Client: The target is 2,3-dihydro-2,3-dihydroxybenzoate dehydrogenase from Burkholderiales: MSLSTFEGKSVLVVGGGTRDGIGFATAQMLAEQGARIALADLDGERVRELVADLPGGERHSAHALDVTDEAAIAHVVEAVVQNHGALDGLVVAAGLYSPESFTTTSRATWDRMFAVNATGAFLVSQTVAKHMLERGRGRIVLVASIGARQPQLTAAAYGASKAAVIQLGRYMALELARKNITVNIVCPGSTATSMMGTDPVRHEIAINGNLAQWRLGIPLGRMAQAADQAAAITFLLGETGRHITGQVVTVDGGQSFL

The starting binder is a nanobody: QLQLQESGPGLVKPSETLSLTCTVSGGSVSTVGASWGWIRQPPGKGLEWIGHINDDGGAKYEPSLENRVTISVDTSKNQFSLKLSSVTAADTAVYYCARIDYAFESLHRGQGTLVTVSS

Where do they meet?

Consultant: Mainly at the target's loop residues Y97 to S101 and Q152 to A155, helical Y158, loop residue S190, and a stretch of helix and loop from D199 to R215. The nanobody's CDR3 spans much of this site, CDR1 and CDR2 face target Q213 and N210, and the framework rests against target V201 and E204. Numbering is sequential along each chain, with no antibody scheme. All structures and outcomes here are computed, with no experimental measurements behind them. Each trial is compared with the reference, the best design so far.

Client: Is the D101A variant worth pursuing for binding?

Consultant: No, it is predicted to bind far worse. In CDR3, D101 lies against target P99 and hydrogen-bonds to T154. Alanine's methyl group cannot make that bond and fills less space. The variant has no reliable modelled pose, so which loss matters is unclear.

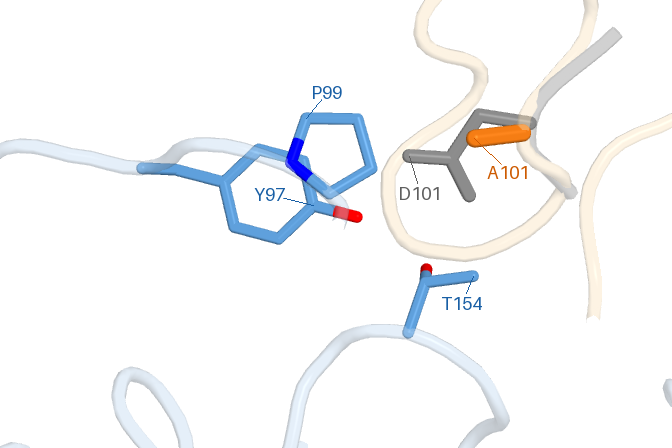
D101A beside target Y97, P99 and T154, with the old side chain gray, the new one orange and target residues blue. In every panel, a dashed line is a polar contact in that particular model; the text goes by what most predictions agree on, which may be fewer bonds.

Client: Does T31S+G33K cost us anything in binding?

Consultant: Yes, predicted binding falls sharply. In CDR1, T31 only grazes target S101, while the G33 backbone hydrogen-bonds to target Q213. Lysine may crowd that spot or disfavor a backbone shape glycine allows, but the variant cannot be placed with confidence, and neither mutation is tested alone.

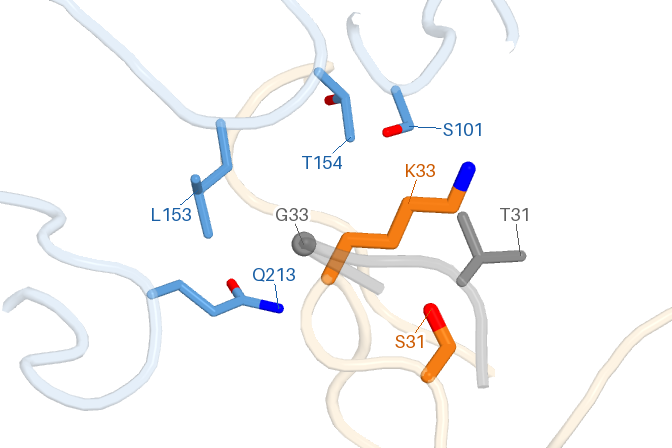
T31S+G33K near target S101, L153, T154 and Q213.

Client: With R99S+Y102T, does the binder become less sticky toward the target?

Consultant: Yes, less sticky in the prediction. Both sit in CDR3. R99 hardly reaches target P99 and T154, whereas Y102 lies across target I205, G209, N210 and R215, its backbone bonding to R215. Threonine probably cannot cover what the ring does, though no dependable pose emerges and R99S may contribute.

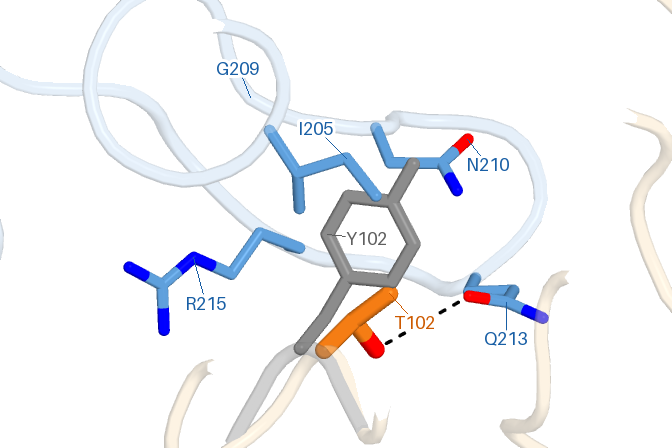
Y102T among target I205, G209, N210 and R215.

Client: Predict the direction in which N54I+D56W shifts affinity.

Consultant: Downward; predicted affinity drops steeply. In CDR2, N54 hydrogen-bonds to target N210, and D56 skims target A212. Isoleucine has no polar side chain to offer, and tryptophan adds considerable bulk. Either could hurt, and the new contacts are too uncertain to say which.

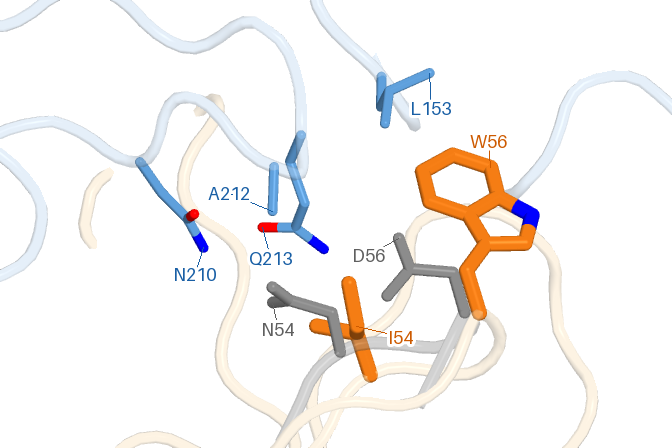
N54I+D56W beside target N210, A212 and Q213.

Client: Is G33R+D101E worth pursuing?

Consultant: No, it is expected to bind far worse, and its placement is unresolved. Arginine puts a long side chain where the G33 backbone meets target Q213. Glutamate keeps the charge of D101 but may be too long for the space by target P99 and T154. Their effects cannot be separated.

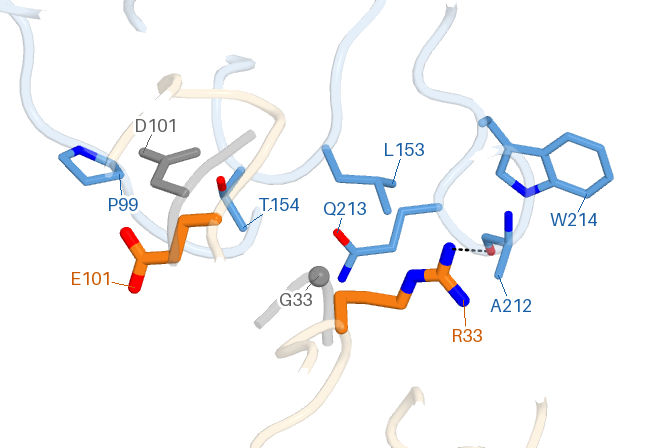
G33R+D101E with target P99, T154 and Q213.

Client: Does F104M cost us any binding?

Consultant: Yes, the computed binding is weaker. F104 in CDR3 nestles among target Y97, P99, A155 and Y158. Methionine is hydrophobic too, but flexible and without a ring. No trustworthy pose shows its contacts, so I can only infer that this pocket prefers a flat aromatic group.

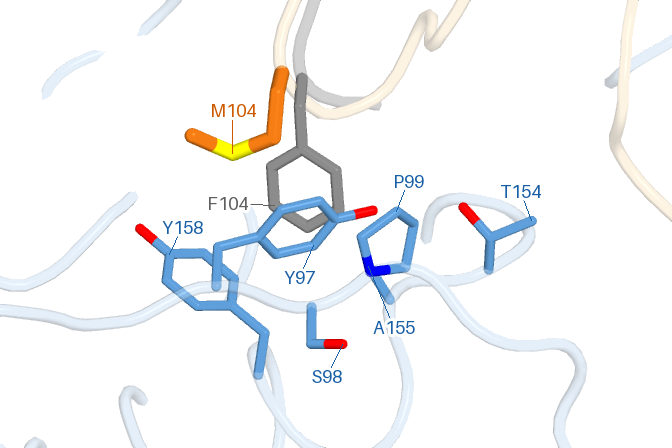
F104M among target Y97, P99, A155 and Y158.

Client: Does Y102I+F104L make the binder less sticky?

Consultant: Yes, it is predicted to be much less sticky. CDR3 gives up both the ring against target I205 and R215 and the ring beside target Y97 and Y158. No convincing complex emerges. Branched hydrophobic side chains seem poor substitutes, although each mutation's share is unknown.

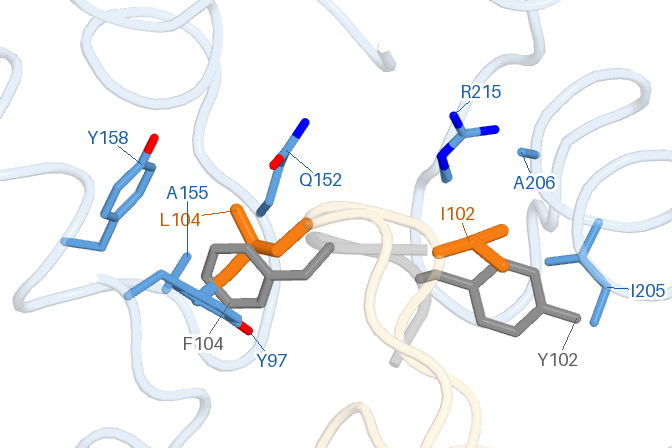
Y102I+F104L with target Y97, Y158, I205 and R215.

Client: Which way does N54Y+F104G shift affinity?

Consultant: Downward, by a large predicted margin. Glycine leaves nothing to fill the target's Y97 and Y158 pocket, and tyrosine replaces the small amide that bonds to target N210. Both are plausible causes, with no firm pose to check. The starting design remains the reference.

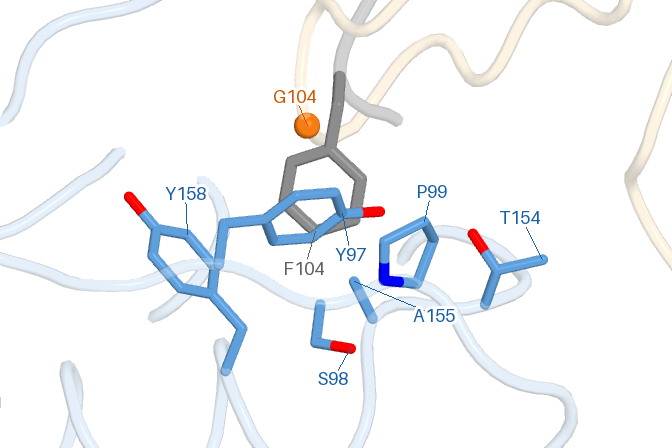
F104G beside target Y97, P99, A155 and Y158.

Client: Is the E105D variant worth pursuing?

Consultant: Yes, it is predicted to bind better and becomes the reference. This CDR3 acid keeps its salt bridge to target R215, hydrogen bond to S190 and contact with A206. It stops packing against S190 and gains a backbone hydrogen bond to target R202. Elsewhere, binder N54 settles against target Q213, while binder D101 loses its bond to T154. The shorter acid may seat the loop better while preserving the charge pair.

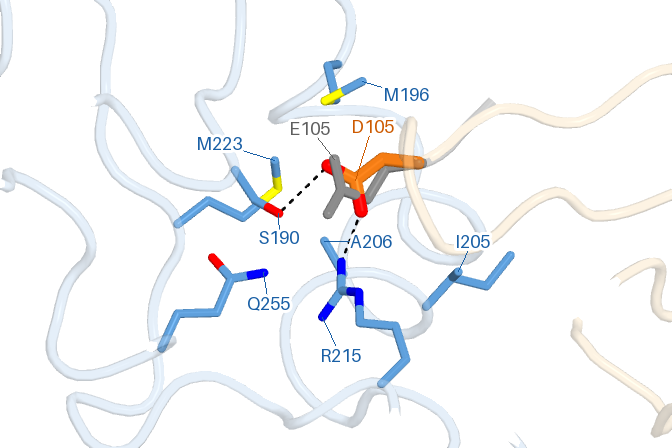
E105D near target S190, A206 and R215.

Client: Does A34Y+D105E cost us anything?

Consultant: Yes, modelled binding declines. In CDR1, Y34 keeps alanine's backbone bond to target Q213, adds a hydrogen bond to the P99 backbone and touches T154. E105 retains aspartate's polar contacts and also reaches target M196, while binder N54 loses its packing with Q213. Undoing the favorable E105D is the likeliest cause, despite the added contacts. D105 stays.

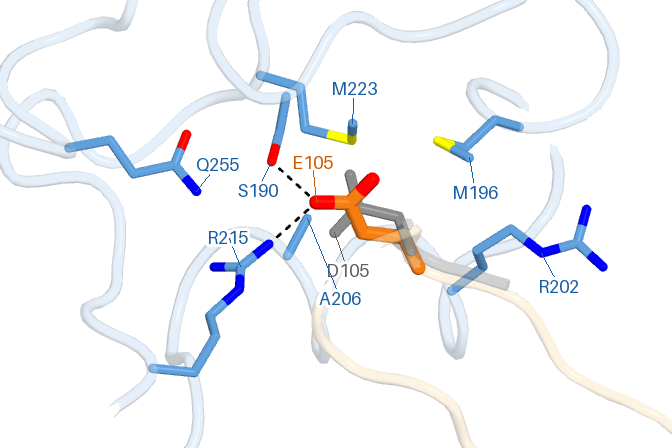
D105E near target S190, M196, R202 and R215.

Client: With N54F+D101L, does the binder become less sticky?

Consultant: Yes, far less sticky by prediction. L101 touches target P99 as aspartate does. F54 rests against target N210 and Q213 but loses the hydrogen bond to N210, and binder G33, A34 and S35 all lose their bonds to Q213. The ring may disturb this polar network, though D101L could share the blame.

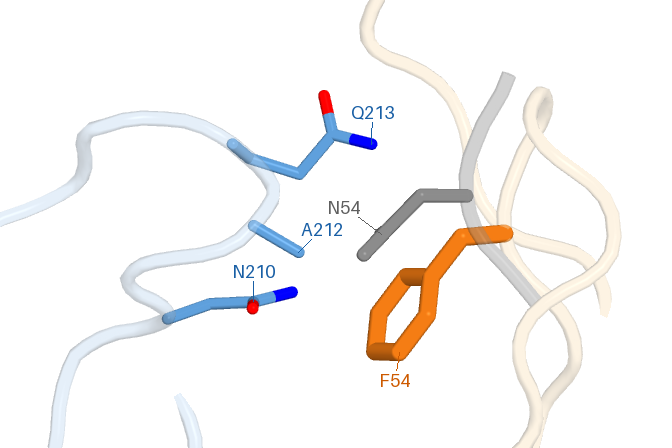
N54F beside target N210, A212 and Q213.

Client: Predict how L107Y shifts affinity.

Consultant: Upward; affinity is expected to rise, and Y107 joins D105 in the reference. Going into this trial, the CDR3 leucine contacts target I205. Tyrosine keeps that, extends over target D199, V201 and R202, and hydrogen-bonds to D199. A ring with a polar tip appears to suit this partly hydrophobic, partly charged surface.

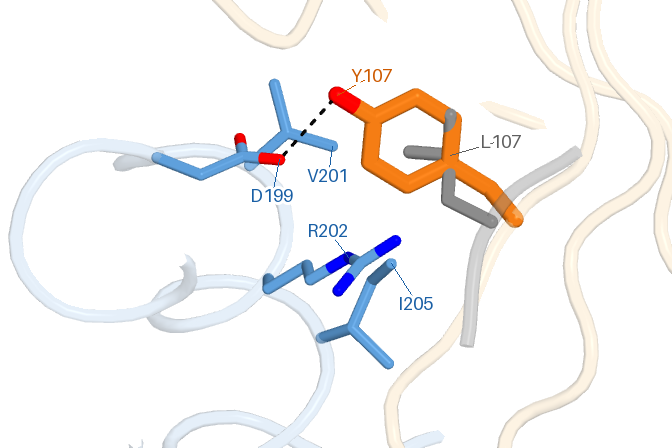
L107Y against target D199, V201, R202 and I205.

Client: Is A34F worth pursuing?

Consultant: Not for binding; the prediction is about unchanged, so A34 stays. Phenylalanine preserves the backbone bond to target Q213 and adds packing with P99 and T154, and binder D101 regains its bond to T154. However, binder N54 and Y107 lose packing with target Q213 and I205, respectively. The gains and losses may cancel.

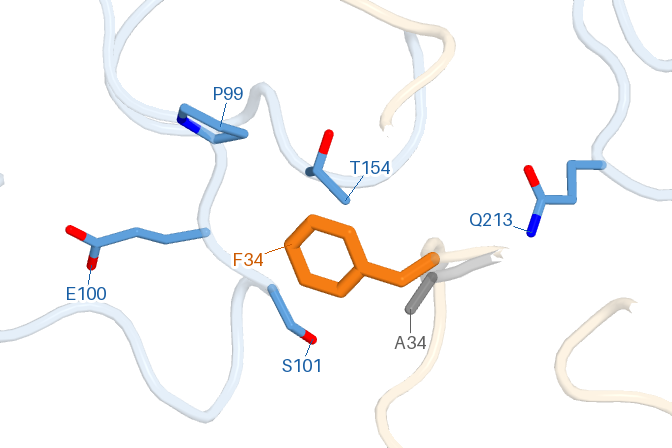
A34F near target P99, T154 and Q213.

Client: Does S35R cost us any binding?

Consultant: Yes, the predicted loss is large. In the reference, this small CDR1 serine hydrogen-bonds to target N210. Arginine is much longer and positively charged, and probably finds no room, though the variant yields no credible pose to confirm that.

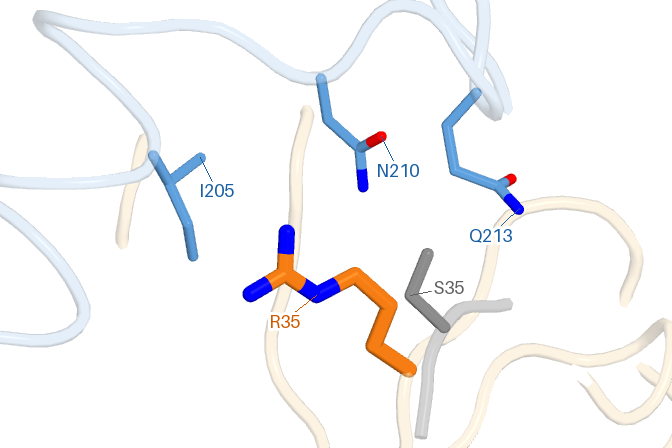
S35R beside target I205, N210 and Q213.

Client: Does N54Y alone leave the binder less sticky?

Consultant: Yes, much less sticky as modelled. Tyrosine still hydrogen-bonds to target N210 and touches Q213, and it adds packing with N210 and A212. Yet binder A34 loses its backbone bond to Q213, and binder S35 its bond to N210. This suggests that bulk at position 54 displaces neighboring CDR1.

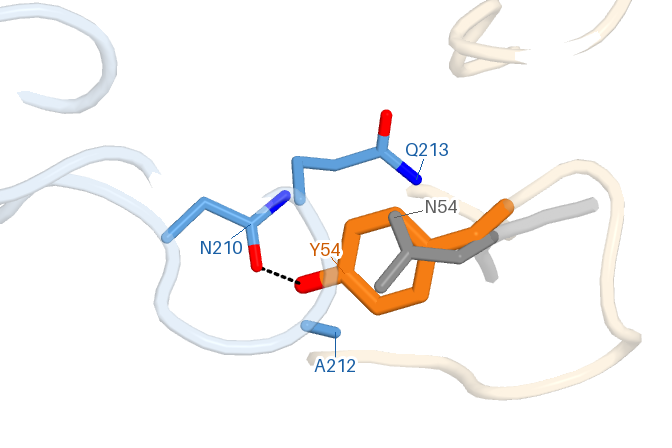
N54Y against target N210, A212 and Q213.

Client: In which direction does H52D+G58K move affinity?

Consultant: Upward; predicted affinity rises, and both CDR2 mutations enter the reference. D52, like histidine, only brushes target N210. K58 lies against target A212, where glycine has no steady contact. Binder K60 gains a hydrogen bond to the target's G209 backbone, while binder S35 and D55 lose bonds to N210 and Q213, and Y107 leaves target I205. CDR2 may sit more favorably, but neither mutation can be credited alone.

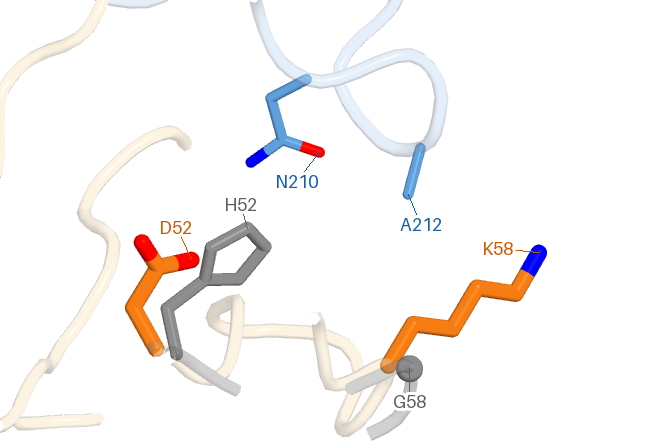
H52D+G58K beside target N210 and A212.

Client: Is N54V+Y107F worth pursuing?

Consultant: No, it is computed to bind worse. V54 still touches target Q213 but lacks asparagine's hydrogen bonds to N210 and Q213. F107 still covers target D199, V201 and R202 but cannot bond to D199. Binder D52 picks up a bond to N210, apparently too little compensation. The missing polar groups probably matter, in unknown proportion.

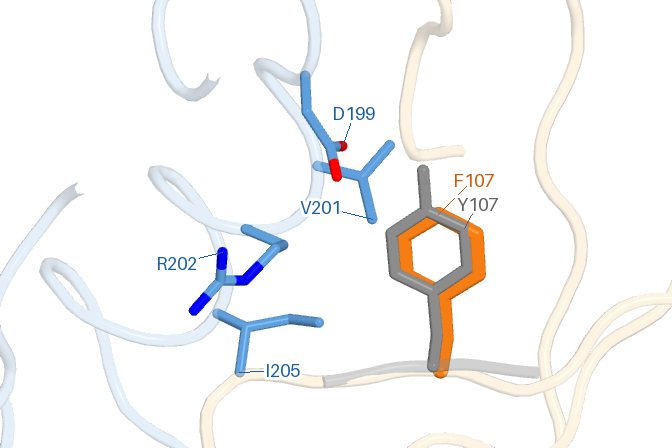
Y107F against target D199, V201 and R202.

Client: Which design ranks best overall?

Consultant: The one carrying H52D+G58K+E105D+L107Y, with a confidently modelled interface and far better predicted binding than the start: QLQLQESGPGLVKPSETLSLTCTVSGGSVSTVGASWGWIRQPPGKGLEWIGDINDDGKAKYEPSLENRVTISVDTSKNQFSLKLSSVTAADTAVYYCARIDYAFDSYHRGQGTLVTVSS

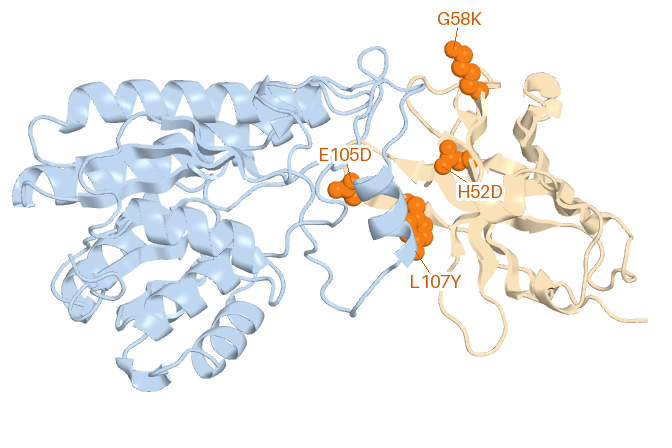
The whole final complex, with the target pale blue, the binder pale orange and the side chains of H52D+G58K+E105D+L107Y as orange spheres.

Client: What does this target want from a binder?

Consultant: The predictions favor an aromatic CDR3 with a short acid: Y102 across target I205 and R215, F104 beside target Y97 and Y158, D105 paired with target R215, and Y107 bonding to target D199. They also favor keeping D101, although its bond to target T154 seems dispensable. Framework I39 and W49 cover target V201, but no trial varies them.

Around target N210 and Q213, they favor small or compact polar binder residues, namely G33, S35 and N54, together with the D52 and K58 pair. Position 34 accepts phenylalanine without benefit. The predictions argue against bulk at 35 and 54, probably against long basic side chains at 33, and against removing the CDR3 rings. Extra contacts do not appear to repay disturbing the hydrogen bonds around target Q213.